Client: The target is Peptidase S1 from Gammaproteobacteria: MSLETRTFTLAALVSSGLLLGTGGAALAAKGGDASQQPNWMGTPLYETVELTSGFDDDPYTVDLDAGGDGSVDESLAPGCAGNINLEKPDVDLNYESGDYPLFITVNSSADTTLVVYGPEGRWYCNDDFGSSDPMVVFHNPQSGNYNIWVGVYEGSSNPDATLTFTEINPM

The starting antibody Fv, numbered sequentially along each chain: VH: QVQLVQSGAEVKKPGSSVKVSCKASGGTFSKLIISWVRQAPGQGLEWMGRIFPKSGSTNYAQKFQGRVTITADESTSTAYMELSSLRSEDTAVYYCASQEDEEIVGGKIKIIWGQGTMVTVSS VL: DIQMTQSPSSLSASVGDRVTITCRASQGISFLLAWYQQKPGKAPKLLIYDASKLQTGVPSRFSGSGSGTDFTFTISSLQPEDIATYYCQQDFIVERTFGGGTKVEIK

Folding the sequences together gives this model.
């Protein structure tokens, strides 16, 4: 089921012209061999989040249980590891970019991992920033649909985790 | 791998415009972000703006809003910066710089600079 | 915009000395700060990004630290080829801004 990128224009910029209430158009940039990749087209398990750069609810959080029955490794992208739900994302983010970076982080007492499929059709995994909690930083985020999985490094548990979207301070 | 070659030096009169080119080679132009930075003689660096060549989306520093226009031509892998209503204080070396897609992922960031273009504004 | 205050504006040190340059942002920029080296007549060269990550091919005597508003750049043992002007740059908001620069000379 395709969905649409919509415009939530602030005075600043620009994605406004695209959205006229249509479905599906933004997914044209995404691709790859879905049979060998996590199923980014699946309905997210927890939430579809709608954020426009400068959002008041910063940080925006989603509580979830991490993990899943499938696994990923660095054949998907550098830094990828752990167990996730290969059939659907945990969270989708529909994001309208602006003047700020986008940080996606996970906090948990367990050893978690983070997998993101960006609107441009590229996989991003854990940024090694000297923390045990995973983070992906988009210094120049694009507007569109982001698909997010919160995994666990090992084991079959599904520990509590908090997924965070912020443009201000991930630390 | 990416290389940026800029157009040659220019001498301009106050009130005119200048258009500096920045040709990219050795990479995929549509995956770059091209920024423009200037440096007046003996002064520091000043960010002017950027373009995403794939979409044509631009951002400008507030100081230059209304006078600067940044464009890109994917067919020639060339970005352009045009500065209008030139004044003597616009005398500077103008640089283009590129950032590669890998800058978006928390991996390595790679920034490549052009050689600079001297623009002299004098009466 | 975000103003970057860099100090000192210049310094002289002997070969082998530890050199420290500071940069302060007018508001929080997380860790999104870069350090550049510029030699006369040349384009700037990126040394450090994300406050502390060393660019490929940059000697390990260069380092950076900090987050939030206060950042430090260090040359652990100054070499003759390190004569240059050094700039910080915030990479937090789209309108990037540079510090005023620090000219480093050998005594």
């Amino acid at each position: 089921m395709s969905l649409e990128t919509r415009t939530f224009t602030l005075a600043a910029l620009v994605s406004s012209g695209l959205l006229l209430g249509t479905g599906g158009a933004a997914l044209a940039a995404k691709g790859g061999d879905a049979s060998q990749q996590p199923n980014w087209m699946g309905t997210p398990l927890y939430e579809t989040v709608e954020l426009t750069s400068g959002f008041d609810d910063d940080p925006y959080t989603v509580d979830l249980d991490a993990g899943g029955d499938g696994s990923v490794d660095e054949s998907l992208a550098p830094g990828c590891a752990g167990n996730i739900n290969l059939e659907k994302p945990d969270v989708d983010l529909n994001y309208e970019s602006g003047d700020y970076p986008l940080f996606i982080t996970v906090n948990s007492s367990a050893d978690t991992t983070l997998v993101v499929y960006g609107p441009e059709g590229r996989w991003y995994c854990n940024d090694d920033f000297g923390s045990s909690d995973p983070m992906v930083v988009f210094h120049n985020p694009q507007s569109g649909n982001y698909n997010i999985w919160v995994g666990v490094y090992e084991g079959s548990s599904n520990p509590d985790a908090t997924l965070t979207f912020t443009e201000i301070n991930p630390m | 791998q990416v290389q940026l070659v800029q157009s040659g030096a220019e001498v301009k009169k106050p009130g005119s415009s200048v258009k500096v080119s920045c040709k990219a080679s050795g990479g995929t132009f549509s995956k770059l972000i091209i920024s423009w930075v200037r440096q007046a003689p003996g002064q520091g660096l000043e960010w002017m703006g950027r373009i995403f060549p794939k979409s044509g989306s631009t951002n400008y520093a507030q100081k230059f809003q209304g006078r600067v226009t940044i464009t890109a031509d994917e067919s020639t892998s060339t970005a352009y910066m045009e500065l209008s209503s030139l004044r003597s204080e616009d005398t500077a070396v103008y640089y283009c710089a590129s950032q590669e897609d890998e800058e978006i992922v928390g991996g390595k960031i790679k920034i490549i600079w052009g050689q600079g273009t001297m623009v002299t504004v004098s009466s | 915009d975000i103003q970057m205050t860099q100090s000192p504006s210049s310094l002289s040190a002997s070969v082998g000395d530890r050199v420290t340059i500071t940069c302060r942002a007018s508001q929080g920029i997380s860790f999104l700060l870069a350090w550049y080296q510029q030699k006369p007549g040349k384009a700037p060269k990126l040394l450090i990004y994300d406050a502390s990550k060393l660019q490929t091919g940059v000697p390990s005597r260069f380092s950076g630290s900090g987050s939030g508003t206060d950042f430090t750049f260090t040359i652990s043992s100054l070499q003759p080829e390190d004569i240059a002007t050094y700039y910080c740059q915030q990479d937090f908001i789209v309108e990037r801004t540079f510090g005023g620069g620090t000219k480093v000379e050998i005594k």

Consultant: All structures and binding changes here are predictions, not measurements.

Client: Heavy-chain I104 and V105 lie against target Y124, and light-chain F92 against target Y100 and P101. Would you keep or drop heavy-chain I104V/V105R with light-chain F92Y?

Consultant: Keep it; predicted binding improves, making this the incumbent. Both heavy-chain positions lose steady contact, while Y92 retains the packing and hydrogen-bonds to the backbone of target E167. Its added hydroxyl may explain the gain, though three substitutions share the credit.

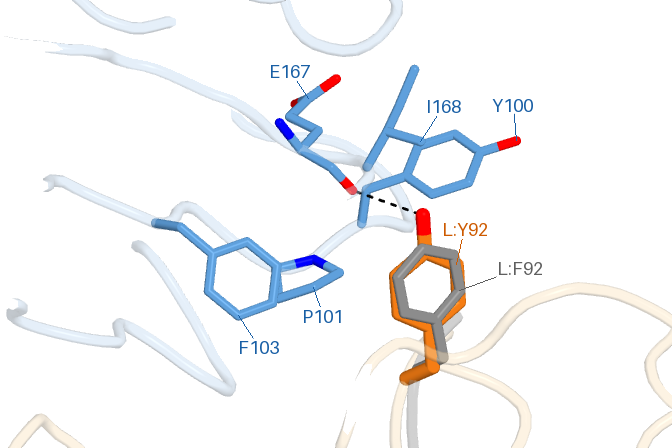
Light-chain F92Y near target Y100, P101 and E167, with the old side chain gray, the new orange and the target blue. In every panel, a dashed line is a polar contact in that particular model; the text follows the consensus of the predictions, so the two can differ.

Client: Heavy-chain I33 contacts target N140, and light-chain D50 hydrogen-bonds to target H139. Does heavy-chain I33P with light-chain D50V gain or lose affinity?

Consultant: It loses considerable predicted affinity, and no reliable pose emerges. Proline may distort the loop, and valine cannot replace aspartate's hydrogen bond.

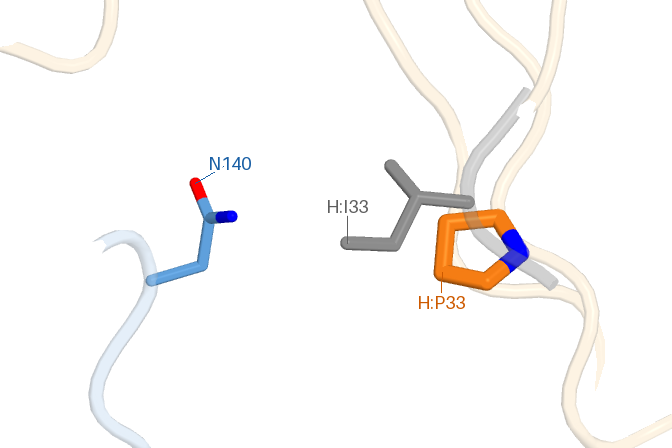
Heavy-chain I33P beside target N140, overlaid on the earlier pose.

Client: Any penalty from light-chain F31Y/Y92G? F31 rests on target F103, F129, M135, V137 and P170; Y92 holds target Y100, P101 and E167.

Consultant: Yes, a large predicted penalty, with the placement uncertain. Glycine removes a whole ring, and a hydroxyl at 31 may suit that greasy patch poorly.

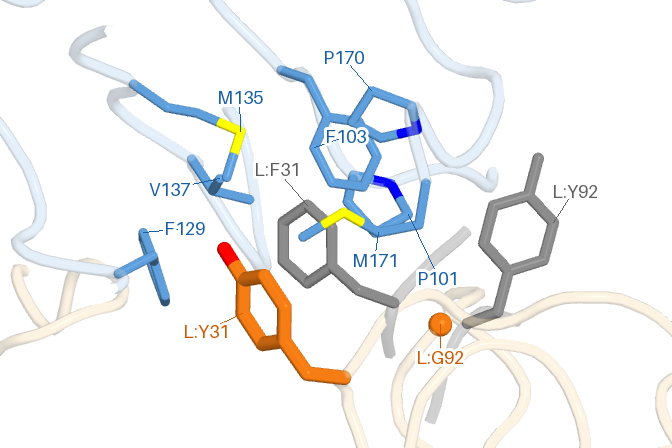
Light-chain F31Y/Y92G near target P101, F103 and M135.

Client: Would heavy-chain R105S with light-chain Y92G be a stronger or weaker candidate? R105 has no steady partner, while Y92 has its packing and hydrogen bond.

Consultant: Much weaker, the predictions suggest. S105 reaches target Y124, but G92 only grazes target Y100 and P101 and loses the hydrogen bond. The missing tyrosine is the likelier cause.

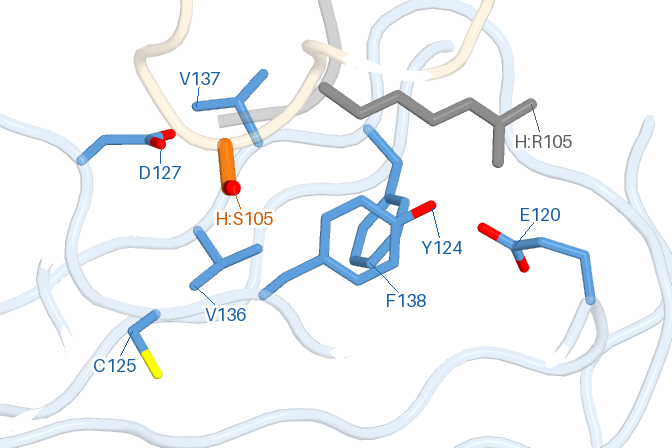
Heavy-chain R105S near target Y124 and V137.

Client: Heavy-chain R50 and light-chain R96 both hydrogen-bond to target N140. With heavy-chain R50G and light-chain R96V, is the complex more or less stable?

Consultant: Far less stable, as modelled, with no dependable arrangement. Neither replacement offers a side-chain hydrogen bond, which probably leaves that asparagine without its partners.

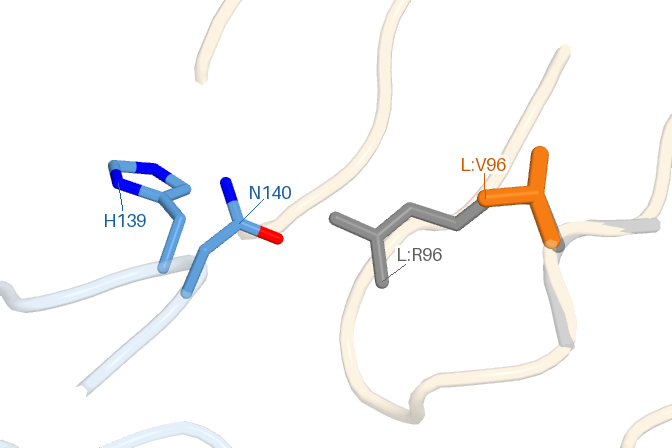
Light-chain R96V near target H139 and N140, overlaid on the earlier pose.

Client: Light-chain F31 covers the hydrophobic patch, and light-chain K53 touches target F129 and hydrogen-bonds to the backbone of target D128. Does F31S/K53Y bind more tightly than the incumbent?

Consultant: No, it is predicted to bind far less tightly, and its pose is unresolved. Serine is probably too small and polar for the patch, and tyrosine gives up lysine's charge beside an acidic loop.

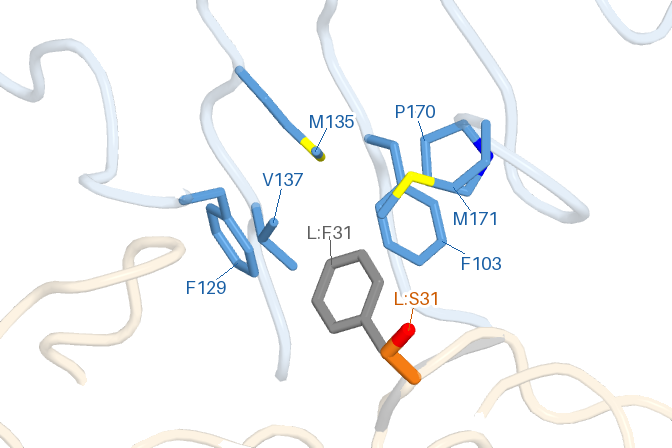
Light-chain F31S near target F103, M135 and V137, overlaid on the earlier pose.

Client: Light-chain S30 brushes target F103, I168 and P170. Light-chain V94 contacts target D99, with a hydrogen bond between their backbones. Keep or drop S30T/V94P?

Consultant: Keep it; computed binding improves, so it becomes the incumbent. T30 now settles against all three residues, plausibly through its extra methyl. P94 still touches D99, but lacks a backbone NH, and that bond disappears.

Elsewhere, heavy-chain F52 gains contact with target N140 as heavy-chain I33 recedes. Heavy-chain E103 forms a backbone bond with target H139 but nears the like-charged target E120. Light-chain D50 and R96 lose their hydrogen bonds, so those appear dispensable here.

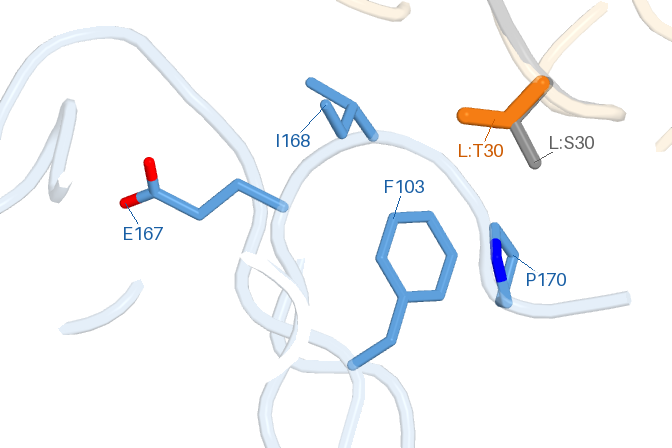
Light-chain S30T beside target F103, I168 and P170.

Client: Does heavy-chain I33R/R50K/V104Y gain or lose affinity? I33 skims target N140, R50 hydrogen-bonds to it, and V104 now lies against target Y124, V136, V137 and F138.

Consultant: It loses a great deal in the prediction, and no convincing pose is found. Lysine may not reproduce arginine's bonding geometry, and the two larger residues may crowd the interface.

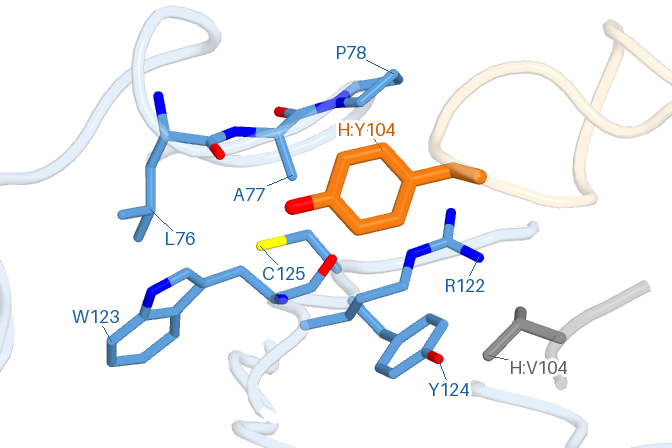
Heavy-chain V104Y near target R122 and Y124, overlaid on the earlier pose.

Client: Any penalty from heavy-chain R50N/R105K? R50 bonds to target N140, while R105 now touches target H139 and makes a backbone bond with target V137.

Consultant: Yes, a severe computed penalty. The binder shifts, N50 has no lasting contact, and K105 merely brushes target P78 and G79. Heavy-chain E103 loses its hydrogen bonds, and new heavy-chain contacts with target D99 and N140 don't compensate. Asparagine is probably too short to replace R50.

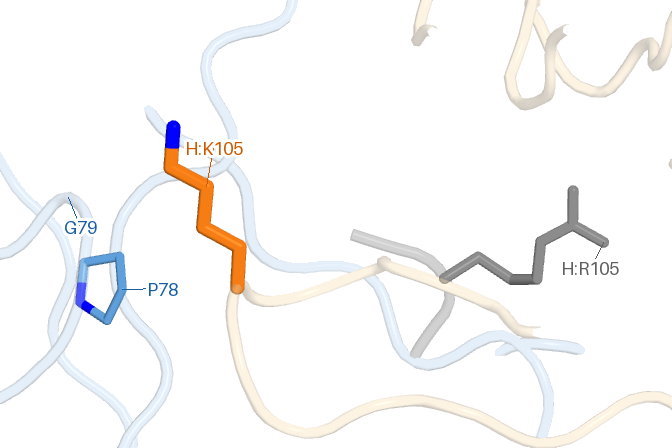
Heavy-chain R105K near target P78 and G79, with the old binder overlaid on the new pose.

Client: Light-chain I93 sits against target Y100, and light-chain P94 against target D99. Is I93M/P94H a stronger or weaker candidate?

Consultant: Much weaker, by prediction. H94 hydrogen-bonds to D99 and restores the backbone bond, yet M93 only skims D99 and Y100. The pose moves, and heavy-chain E103 loses its bonds to target H139 and Q142. Local gains apparently cannot offset a poorer overall fit.

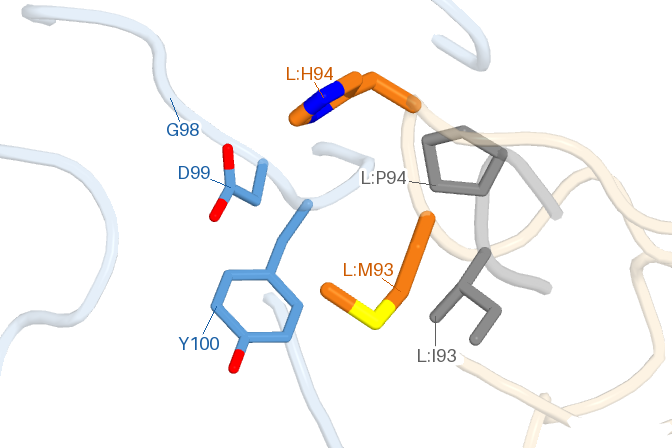
Light-chain I93M/P94H beside target D99 and Y100.

Client: Heavy-chain F52 contacts target N140, heavy-chain I33 grazes it, and light-chain L32 rests on target P101 and F103. Would heavy-chain I33M/F52M with light-chain L32R make the complex more or less stable?

Consultant: Much less stable in the prediction, without a trustworthy pose. Arginine would put a charge against nonpolar rings, and methionine lacks F52's flat face; either could be responsible.

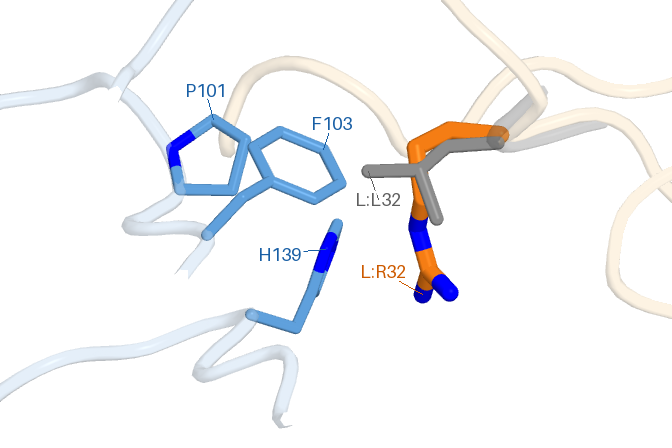
Light-chain L32R near target P101, F103 and H139, overlaid on the earlier pose.

Client: Heavy-chain R50 and F52 both meet target N140. Does R50N/F52H bind more tightly than the incumbent?

Consultant: No, far less tightly, as computed. N50 again finds no steady partner, H52 hardly reaches N140, and the binder shifts, with light-chain F31 losing target M171. The grip on N140 seems to help position the whole antibody.

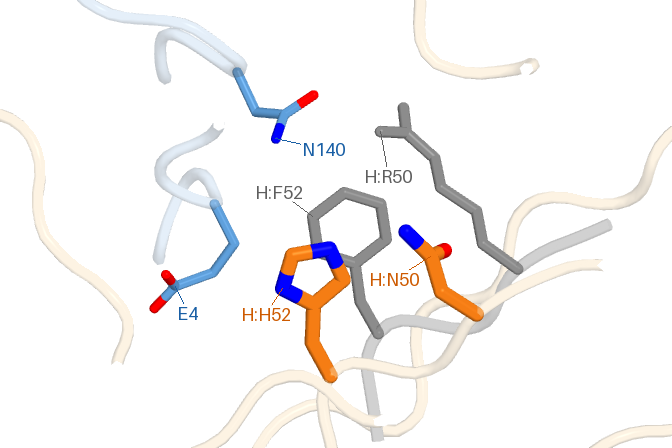
Heavy-chain R50N/F52H near target E4 and N140.

Client: Heavy-chain G106 lightly touches target D127, and light-chain F31 covers target F103, M135, V137, P170 and M171. Keep or drop heavy-chain G106I with light-chain F31Y?

Consultant: Drop it; predicted binding suffers badly, and the placement is unclear. Tyrosine at 31 again accompanies a loss, though isoleucine could also strain a loop that relies on glycine's flexibility.

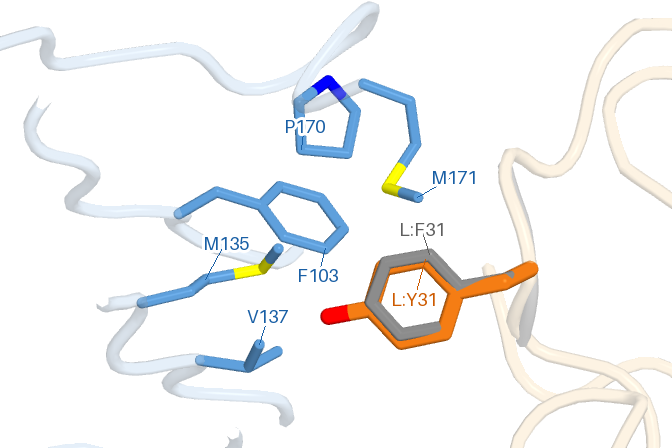
Light-chain F31Y near target F103, M135 and V137, overlaid on the earlier pose.

Client: Does heavy-chain F52V/G106S gain or lose affinity? F52 leans on target N140, and G106 is just within reach of target D127.

Consultant: It loses much of its predicted affinity and finds no clear pose. Valine may fall short of N140, but the glycine substitution could matter too.

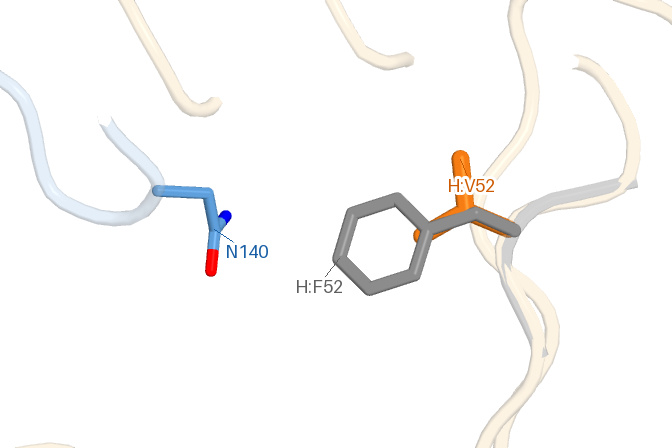
Heavy-chain F52V beside target N140, overlaid on the earlier pose.

Client: Any penalty from heavy-chain R105T with light-chain I93L? R105 engages target V137 and H139, and I93 contacts target Y100.

Consultant: None; it's a predicted bonus, and this mutant becomes the incumbent. L93 stays against Y100, while T105 only brushes target R122. Heavy-chain E103 loses its backbone bond to target H139, and heavy-chain V104 leaves target V136. These contacts don't explain the gain.

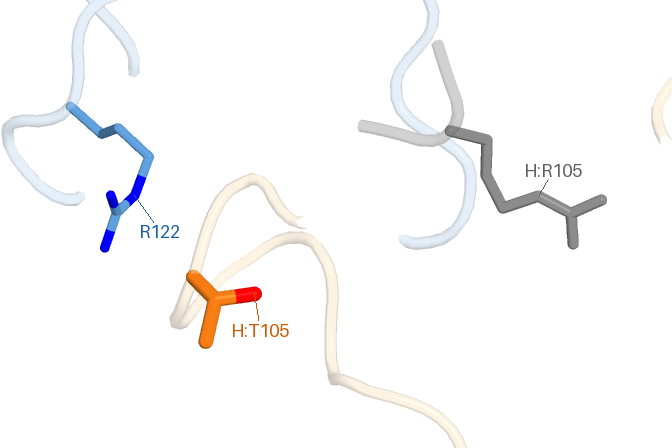
Heavy-chain R105T beside target R122, with the old binder overlaid on the new pose.

Client: Is heavy-chain E103W/T105R/K108P a stronger or weaker candidate? E103 sits near the like-charged target E120, T105 grazes target R122, and K108 has no steady contact.

Consultant: Far weaker in the prediction, with no credible pose. Earlier incumbents carried R105, so tryptophan's bulk or proline's rigidity is the likelier problem, outweighing any relief of charge repulsion.

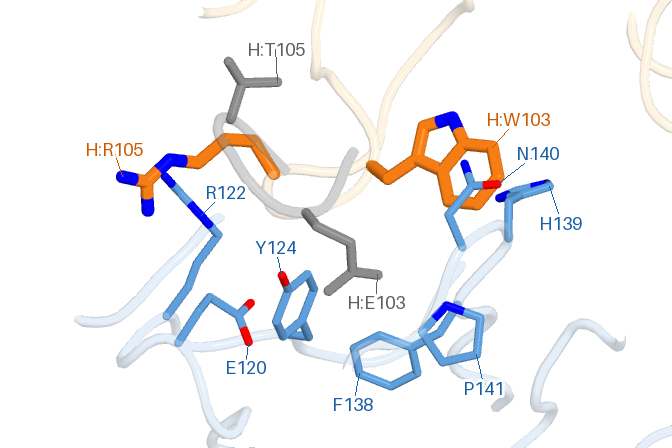
Heavy-chain E103W/T105R near target E120, R122 and H139, overlaid on the earlier pose.

Client: Which design is best overall?

Consultant: The one carrying heavy-chain I104V/V105T and light-chain S30T/F92Y/I93L/V94P. It is predicted to bind far better than the start, with a confidently modelled interface: VH: QVQLVQSGAEVKKPGSSVKVSCKASGGTFSKLIISWVRQAPGQGLEWMGRIFPKSGSTNYAQKFQGRVTITADESTSTAYMELSSLRSEDTAVYYCASQEDEEVTGGKIKIIWGQGTMVTVSS VL: DIQMTQSPSSLSASVGDRVTITCRASQGITFLLAWYQQKPGKAPKLLIYDASKLQTGVPSRFSGSGSGTDFTFTISSLQPEDIATYYCQQDYLPERTFGGGTKVEIK

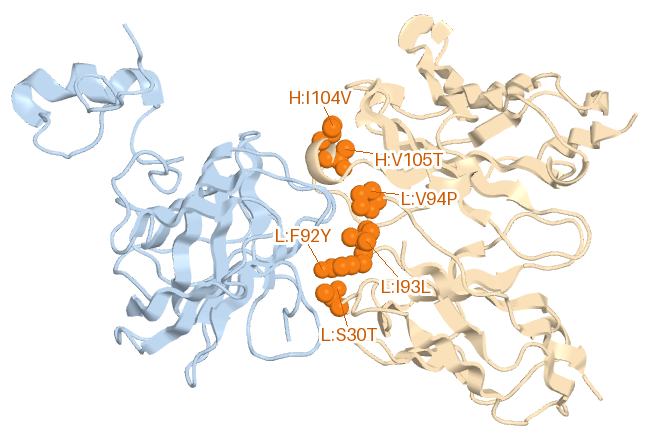
The final complex, with the target pale blue, the binder pale orange and side chains that differ from the start as orange spheres.

Client: So what does this target want from a binder?

Consultant: The predictions favor close light-chain packing on its nonpolar surface: F31 over target F103, F129, M135, V137 and P170, flanked by T30 and L32. Light-chain Y92 supplies a ring for target Y100 and P101 and a hydrogen bond to target E167's backbone, while light-chain L93 and P94 cover target Y100 and D99.

They also favor long, hydrogen-bonding heavy-chain R50 and aromatic heavy-chain F52 at target N140. In the best design, heavy-chain E102 hydrogen-bonds to target H139, and light-chain K53 forms a salt bridge with target D127.

They disfavor replacing heavy-chain R50 or F52, polar groups at light-chain 31 or 32, glycine at light-chain 92, and bulky additions to the heavy-chain loop around 103 to 106. Every mutant combines substitutions, so each single-position preference remains an inference.